# Designing a minibinder against a DUF2384 protein

The target is a DUF2384 domain-containing protein from an Acidobacteriota bacterium.

Target sequence: MKNSGTPIQHTDRWSAERLLGLELQSANDLVASIIRGLPVECLETCATNSGLAVDALASVVGLHPAKLGRRIAKGRLTSAESDHLVSLANTIACVMNLFSGEKVTAAKWFITPSPTLGNITPLQMTRTHAGCRAVETVLGRLEHGVFN

Starting binder sequence: SSEEEIEEIKKELDELLEQAKTVSEADAVDVILNAARAGRKLLALDPNTEKVEETRDRMVEIFEKRGEELDAAIARVLFRRVLEHAEKAAAAA

Here is the predicted structure of the unmutated complex.
């Protein structure tokens, strides 16, 4: 999302789509992909791109081991799991962009209890869509707070 | 005067460095943001100052010695943006 300030322009900006390995032509394609169910492989792609453990990402979106096994066999996530994974990936993109793609630092921030979030991890916070928005608000204060 | 304002901002940066030595985890981000904001103002008034880079290095060192690796990383990122912004503004002039 563009800001009216002085954004950093670089080719390595992360997005939910890039983290998930999606090649989409439009926002309508994203909605359709969510409704259809994303390929289960998007979990591993997101883990690789973010440096977060695949089982941690699965847990956040409600995929305990038995469910994950069924999704692997089916090849696709449900629509609800996909919608949540996109929200999570967008939040991850925000933290990675804050740290200029320093993947290890961004991942560490995401798994470290935060006093601003009531001493839970940002990753724990992303178990709900509202939590994703809350983490993004914290990141937005850091991203925009110097040049306002 | 501009010179008085420059000296007041330099004092503010020194005060924020002192705060960084003892600030709670809950308040650390505010200290870092205030320091980065003060640095931005200082560079607008005194583009050749080395004070902002010196403050970055000292603040990062303070948080690293406290074991606050994430606060050190946040300081590094915000000061880098301040310094890059000032460099672009100087190049445009």
């Amino acid at each position: 999302m563009k800001n009216s300030g002085t954004p950093i322009q670089h080719t390595d900006r992360w997005s939910a789509e890039r983290l998930l390995g999606l090649e989409l032509q439009s926002a309508n394609d994203l909605v359709a992909s969510i409704i259809r169910g994303l390929p289960v492989e998007c979990l591993e792609t997101c883990a690789t791109n973010s440096g977060l453990a695949v089982d941690a990402l699965a847990s956040v979106v409600g995929l305990h081991p038995a469910k994950l096994g069924r999704r692997i066999a089916k090849g696709r996530l449900t629509s609800a799991e996909s919608d949540h994974l996109v929200s999570l990936a967008n939040t991850i993109a925000c933290v990675m962009n804050l740290f200029s793609g320093e993947k290890v630092t961004a991942a560490k921030w995401f798994i470290t209890p935060s006093p601003t979030l009531g001493n839970i991890t940002p990753l724990q916070m992303t178990r709900t869509h509202a939590g994703c928005r809350a983490v993004e608000t914290v990141l937005g204060r850091l991203e925009h707070g110097v040049f306002n | 005067s501009s010179e008085e304002e420059i000296e007041e901002i330099k004092k503010e940066l020194d005060e924020l460095l002192e705060q960084a030595k003892t600030v709670s985890e809950a308040d650390a981000v505010d200290v870092i943001l205030n320091a980065a904001r003060a640095g931005r103002k200082l560079l607008a008034l005194d583009p050749n100052t080395e004070k902002v880079e010196e403050t970055r290095d000292r603040m990062v060192e303070i948080f690293e010695k406290r074991g606050e690796e994430l606060d050190a990383a946040i300081a590094r990122v915000l000061f880098r943006r301040v310094l890059e912004h000032a460099e672009k503004a100087a190049a445009a002039a």

Every structure and binding effect described here is a computed prediction, and none has been measured.

## Design 1

The starting binder is our first template, the design to beat. It receives alanine in place of Gly39, a helix 2 residue with no lasting target contact.

The calculation favors the mutation, and this design becomes the template. Ala39 also stays off the target, although binder Arg81 gains a hydrogen bond to the backbone of target Asn97. Alanine probably helps by steadying the helix.

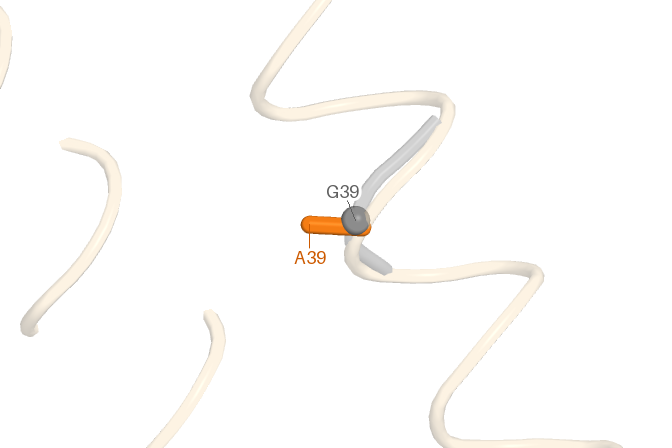
Alanine (new, orange) in place of Gly39 (old, gray), with no target residue (blue in close-ups) near enough to draw. Each close-up shows one of several predicted models, with close polar atoms joined by dashes; the text counts only contacts that most of the models share.

## Design 2

Helix 2 takes lysine in place of Arg40, which touches target Val146 and Phe147. Helix 4 takes aspartate in place of Glu69, serine in place of Leu70 and lysine in place of Arg81. Glu69 and Arg81 form salt bridges with target Lys108 and Glu143 respectively, while Leu70 rests against target Lys108, Trp109 and Thr112.

This design is strongly disfavored. Both bridges disappear, and Ser70 trades packing for a hydrogen bond to target Trp109. Any of these losses could be responsible.

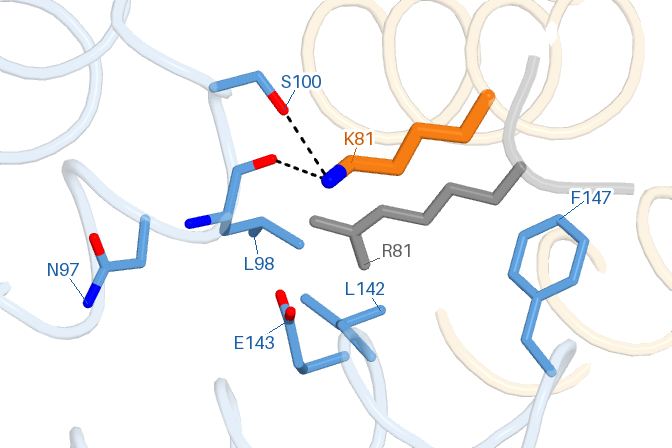
Lysine in place of Arg81, with target Leu98, Ser100, Glu143 and Phe147.

## Design 3

Glutamate goes in place of both Leu33, which meets target Arg141 and Gly145 from helix 2, and Leu70, beside target Trp109.

The calculation strongly disfavors the pair and finds no reliable binding arrangement. Burying charges where leucines used to pack is probably costly.

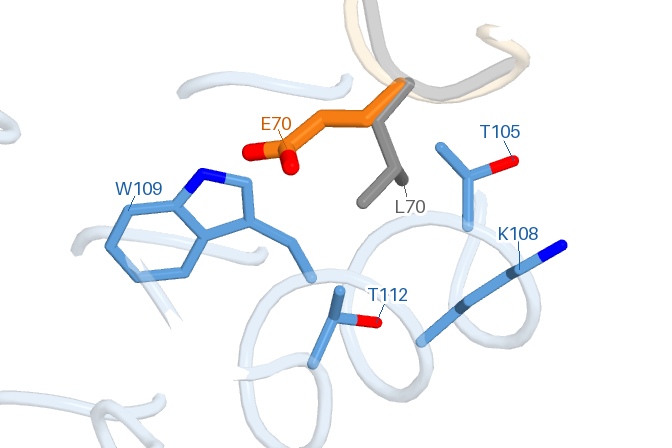
Glutamate in place of Leu70, overlaid on the template's pose, with target Lys108, Trp109 and Thr112.

## Design 4

Here we have threonine in place of Leu33, against target Arg141 and Gly145, and aspartate in place of Glu69, the partner of target Lys108.

The combination is heavily disfavored. Thr33 retains only Gly145, Asp69 hardly reaches Lys108, and binder Asp30 loses its salt bridge to target Arg141. Both replacements may be too short.

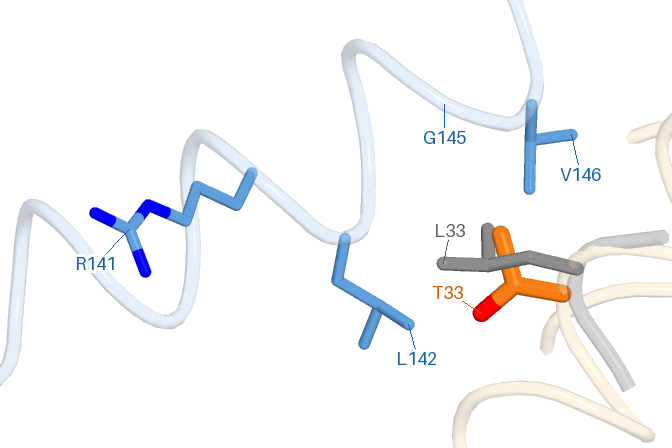
Threonine in place of Leu33, with target Arg141, Leu142, Gly145 and Val146.

## Design 5

Helix 2 receives glutamate in place of Ala26, which grazes target Pro115, and leucine in place of Val29, which lies against target Leu142.

The calculation disfavors this by a wide margin. Both contacts persist, but binder Leu33 comes away from target Gly145. Added bulk may shift the helix, though the contacts explain little.

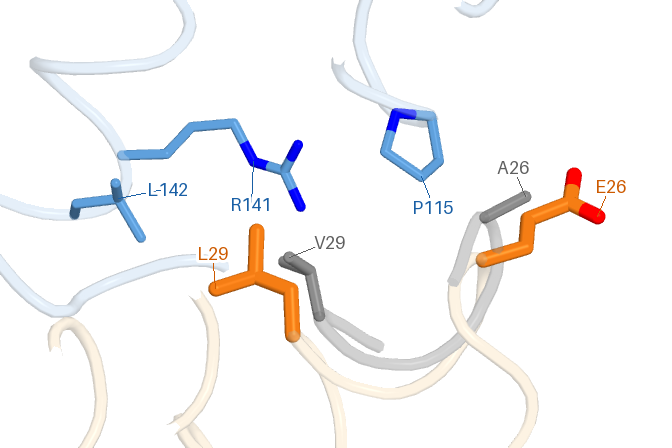
Leucine in place of Val29 and glutamate in place of Ala26, with target Pro115, Arg141 and Leu142.

## Design 6

Helix 4 gets arginine in place of Ala73, which brushes target Phe99 and Thr105, and tryptophan in place of His85, against target Phe147.

The design is disfavored. Yet Arg73 pairs with target Glu102 and packs against Thr105, while Trp85 keeps the Phe147 contact. These contacts do not explain the result.

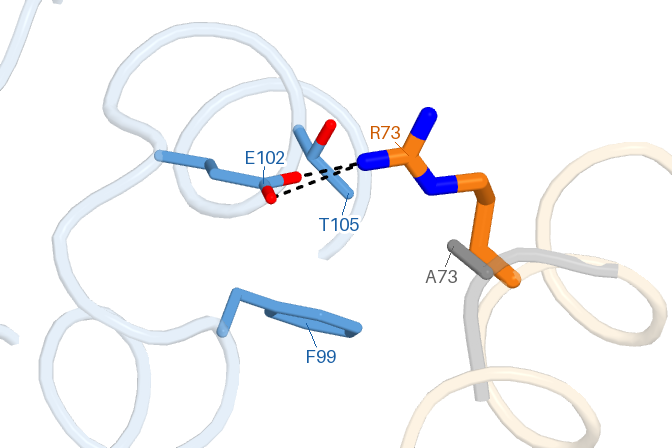
Arginine in place of Ala73, with target Phe99, Glu102 and Thr105.

## Design 7

The mutations are phenylalanine in place of Ala36, facing target Val146, and proline in place of Ile74, facing target Phe99 and Leu142.

Strongly disfavored by the calculation, this binder cannot be placed with confidence. Proline lacks the backbone hydrogen that a helix needs and may distort helix 4, while phenylalanine may crowd the target.

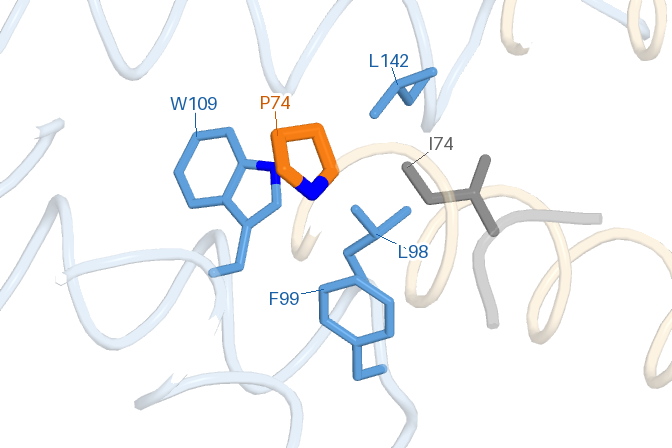
Proline in place of Ile74, overlaid on the template's pose, with target Phe99, Trp109 and Leu142.

## Design 8

Threonine in place of Leu33 now comes alone, at the contact with target Arg141 and Gly145.

The calculation strongly disfavors it. Thr33 only skims target Leu142 and Val146, and the bridge from binder Asp30 to target Arg141 breaks again. As glutamate also appeared here in a disfavored design, leucine's nonpolar reach probably matters for seating helix 2.

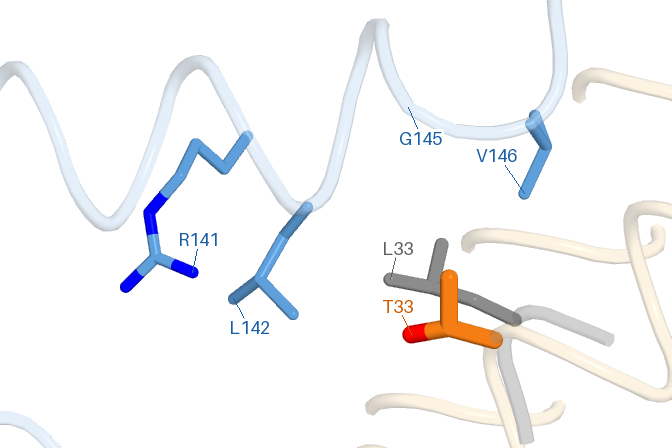
Threonine in place of Leu33, with target Arg141, Leu142, Gly145 and Val146.

## Design 9

Helix 4 carries glutamine in place of Val77, which leans on target Phe99.

This is neither favored nor disfavored, so the template stays. Gln77 keeps that packing and hydrogen-bonds to target Ser100 and the Leu98 backbone. Binder Arg80 loses its own bond to Ser100, so gains and losses may cancel.

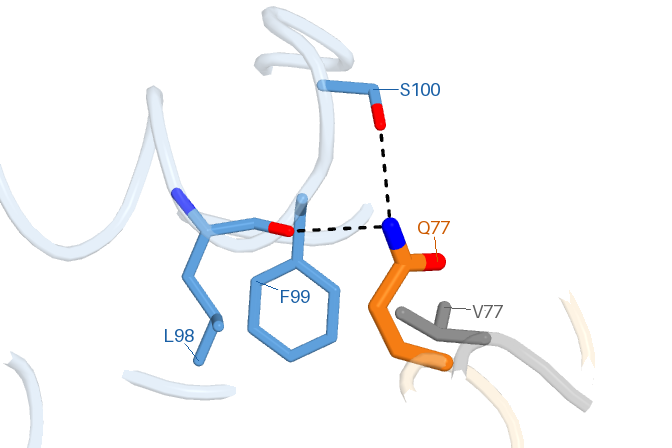
Glutamine in place of Val77, with target Leu98, Phe99 and Ser100.

## Design 10

Serine in place of Asn34 and lysine in place of Arg66 alter residues without stable target contacts. Proline in place of Glu69 and glutamate in place of Arg80 alter the partners of target Lys108 and Ser100 respectively.

The set is sharply disfavored. None of the new residues holds on to the target, so the lost polar links are plausible causes.

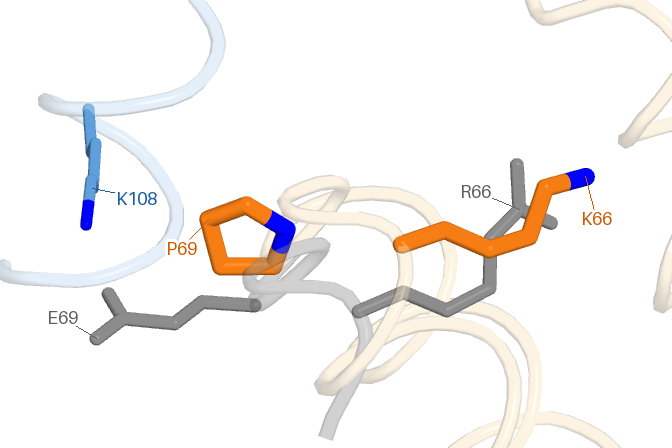
Proline in place of Glu69 and lysine in place of Arg66, with target Lys108.

## Design 11

The sole mutation is lysine in place of Glu69, which pairs with target Lys108.

The calculation strongly disfavors the charge reversal. Lys69 finds no steady partner and may repel Lys108. Aspartate and proline also lost the bridge, suggesting that this template needs both glutamate's charge and its length.

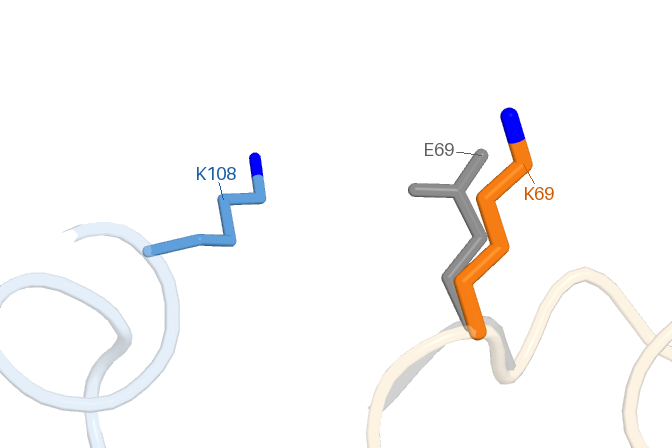
Lysine in place of Glu69, with target Lys108.

## Design 12

Leucine in place of Glu25 and glutamate in place of Ala26 change residues that graze target Pro115. With them come lysine in place of Arg40, against target Val146 and Phe147, and glutamine in place of Val77, against target Phe99.

The design is favored, and all four mutations enter the template. Leu25 packs against target Thr116, Glu26 has no steady partner, and Lys40 keeps a hydrogen bond to the target Val146 backbone. Gln77 bonds to target Leu98 and Ser100, and binder Glu68 gains a bond to Thr116. Since Gln77 alone made little difference, the new packing at position 25 may contribute, but no mutation can be credited separately.

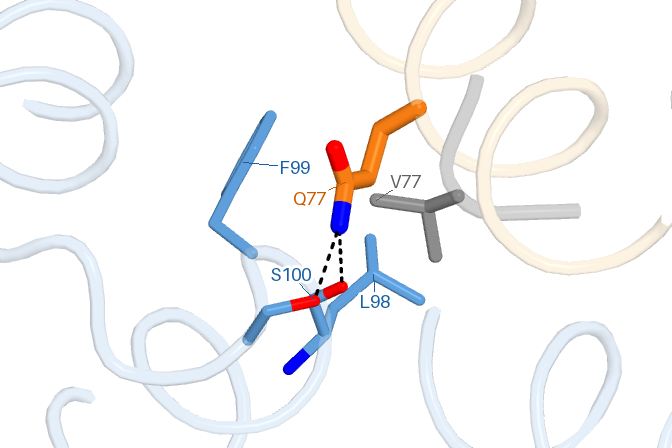
Glutamine in place of Val77, with target Leu98, Phe99 and Ser100.

## Design 13

This design has leucine in place of Glu68, a loop residue bonded to target Thr116, and alanine in place of Ile74, now against target Trp109. It adds arginine in place of Gln77 and valine in place of Arg81, both bonded to the target Leu98 backbone.

The calculation heavily disfavors it and yields no dependable complex. Likely costs include reduced packing and the loss of Arg81's bridge to target Glu143.

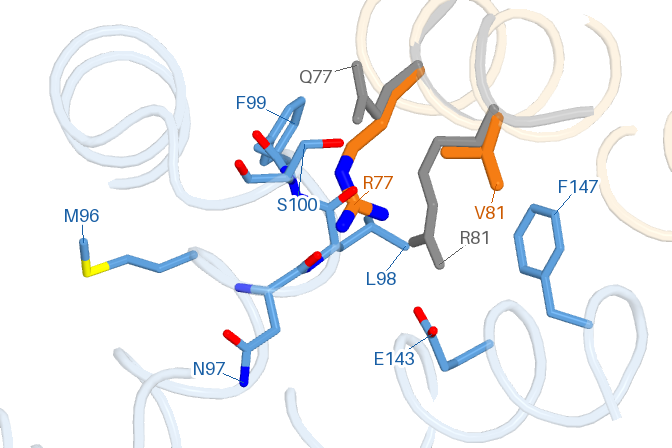
Arginine in place of Gln77 and valine in place of Arg81, overlaid on the template's pose, with target Leu98, Ser100 and Glu143.

## Design 14

Valine goes in place of both Leu25, against target Thr116, and Ile74, against target Trp109.

These conservative mutations are strongly disfavored, leaving the binder's position uncertain. The smaller valine may fall short of the target at either site.

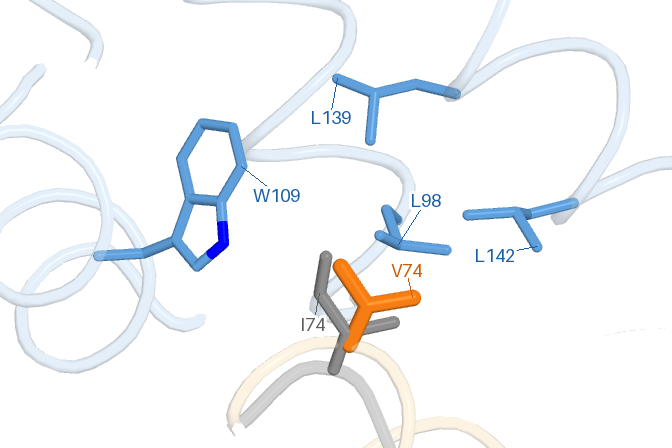
Valine in place of Ile74, with target Leu98, Trp109, Leu139 and Leu142.

## Design 15

We have proline in place of Leu25, beside target Thr116, and glutamate in place of Ala73, which skims target Phe99 and Trp109. Valine in place of Gln77 and leucine in place of Arg81 change the residues bonded to target Leu98.

The calculation disfavors this greatly, and no trustworthy pose emerges. Nonpolar side chains cannot supply those hydrogen bonds, and Glu73 may sit poorly beside aromatic rings.

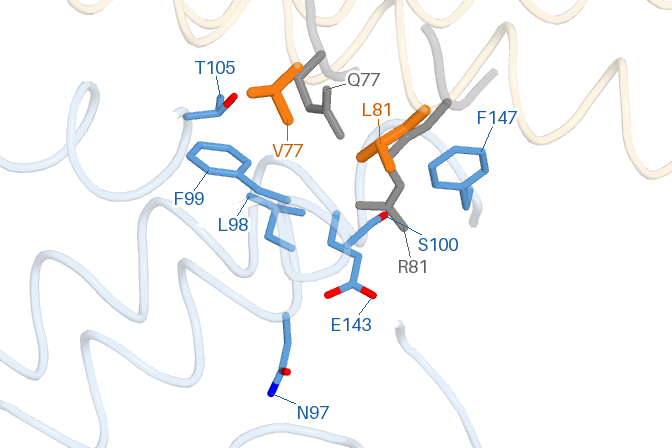
Leucine in place of Arg81 and valine in place of Gln77, with target Leu98, Ser100 and Glu143.

## Design 16

Proline in place of Leu25, at target Thr116, is paired with glutamate in place of His85, which now has no steady target contact.

Favored by the calculation, this design becomes the template. Pro25 keeps the Thr116 packing, and Glu85 just brushes target Phe147, so contacts do not explain the gain. Proline may suit the beginning of helix 2, and its presence here suggests that design 15 suffered from its other mutations.

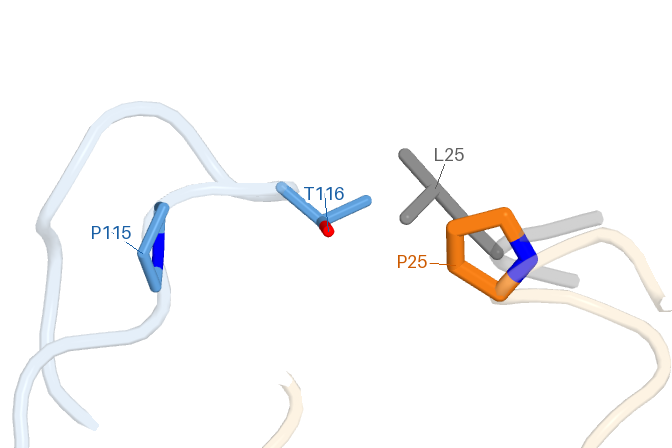
Proline in place of Leu25, with target Pro115 and Thr116.

## Design 17

Helix 2 takes lysine in place of Arg37, which lies against target Gly145 and Val146 and hydrogen-bonds to the Gly145 backbone.

The calculation has no clear preference, and the template is kept. Lys37 preserves the packing without the hydrogen bond, which suggests that this bond adds little.

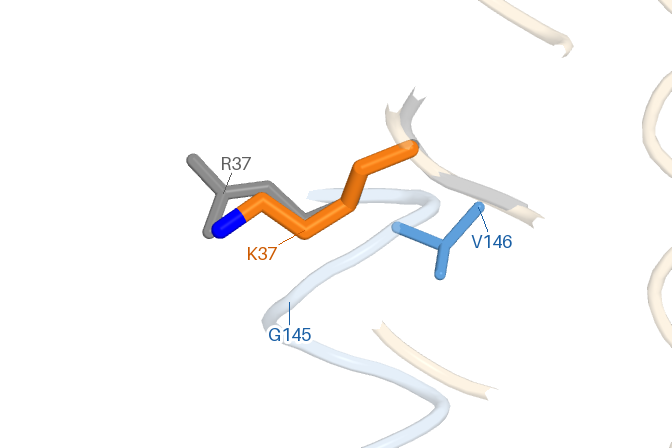
Lysine in place of Arg37, with target Gly145 and Val146.

## Design 18

Leucine in place of Arg37 and glutamate in place of Lys40 change residues bonded to the target backbone at Gly145 and Val146. They accompany phenylalanine in place of Arg80, now paired with target Glu102, and glutamine in place of Glu85, near target Phe147.

The design is strongly disfavored, with no convincing placement on the target. Removing positive side chains that serve backbone oxygens and Glu102 is a likely cause.

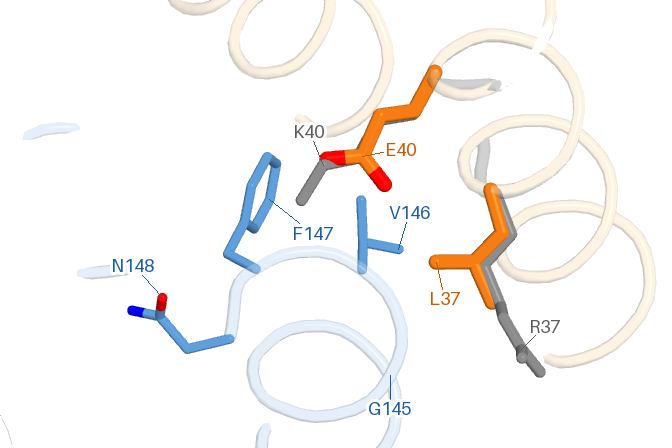
Glutamate in place of Lys40 and leucine in place of Arg37, overlaid on the template's pose, with target Gly145 through Asn148.

## What the target wants from a binder

The best binder is design 16, which the calculation strongly favors over the start. It carries Pro25, Glu26, Ala39, Lys40, Gln77 and Glu85.

Final binder sequence: SSEEEIEEIKKELDELLEQAKTVSPEDAVDVILNAARAAKKLLALDPNTEKVEETRDRMVEIFEKRGEELDAAIARQLFRRVLEEAEKAAAAA

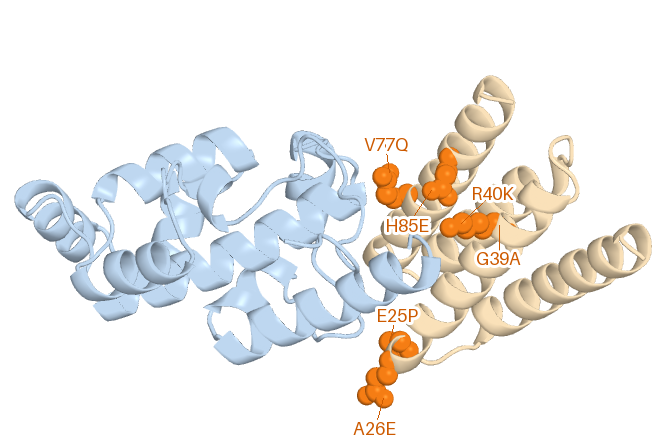
The final complex, with the target pale blue, the binder pale orange and side chains that differ from the start as orange spheres.

The predictions favor a closely fitted nonpolar face on two helices. On helix 2, binder Val29, Leu33 and Ala36 cover target Val138, Leu142, Gly145 and Val146, with the clearest evidence for leucine at 33. On helix 4, binder Leu70, Ile74, Leu78 and Val82 cover target Leu98, Phe99, Trp109 and Phe147.

Around this face, they favor matched polar partners. Binder Asp30 pairs with target Arg141, and binder Arg80 and Arg81 with target Glu102 and Glu143. Arginine or lysine is tolerated at binder positions 37 and 40, and glutamine at 77 supplies hydrogen bonds. Glutamate at 69 matters in an earlier template, although its bridge is not among the final contacts. Away from the target, alanine is preferred to glycine at 39.

Designs that shorten or charge the nonpolar face, put proline within helix 4 or remove charged partners are predicted to bind less well, though much of that evidence comes from combined mutations. Extra contacts alone do not ensure better predicted binding.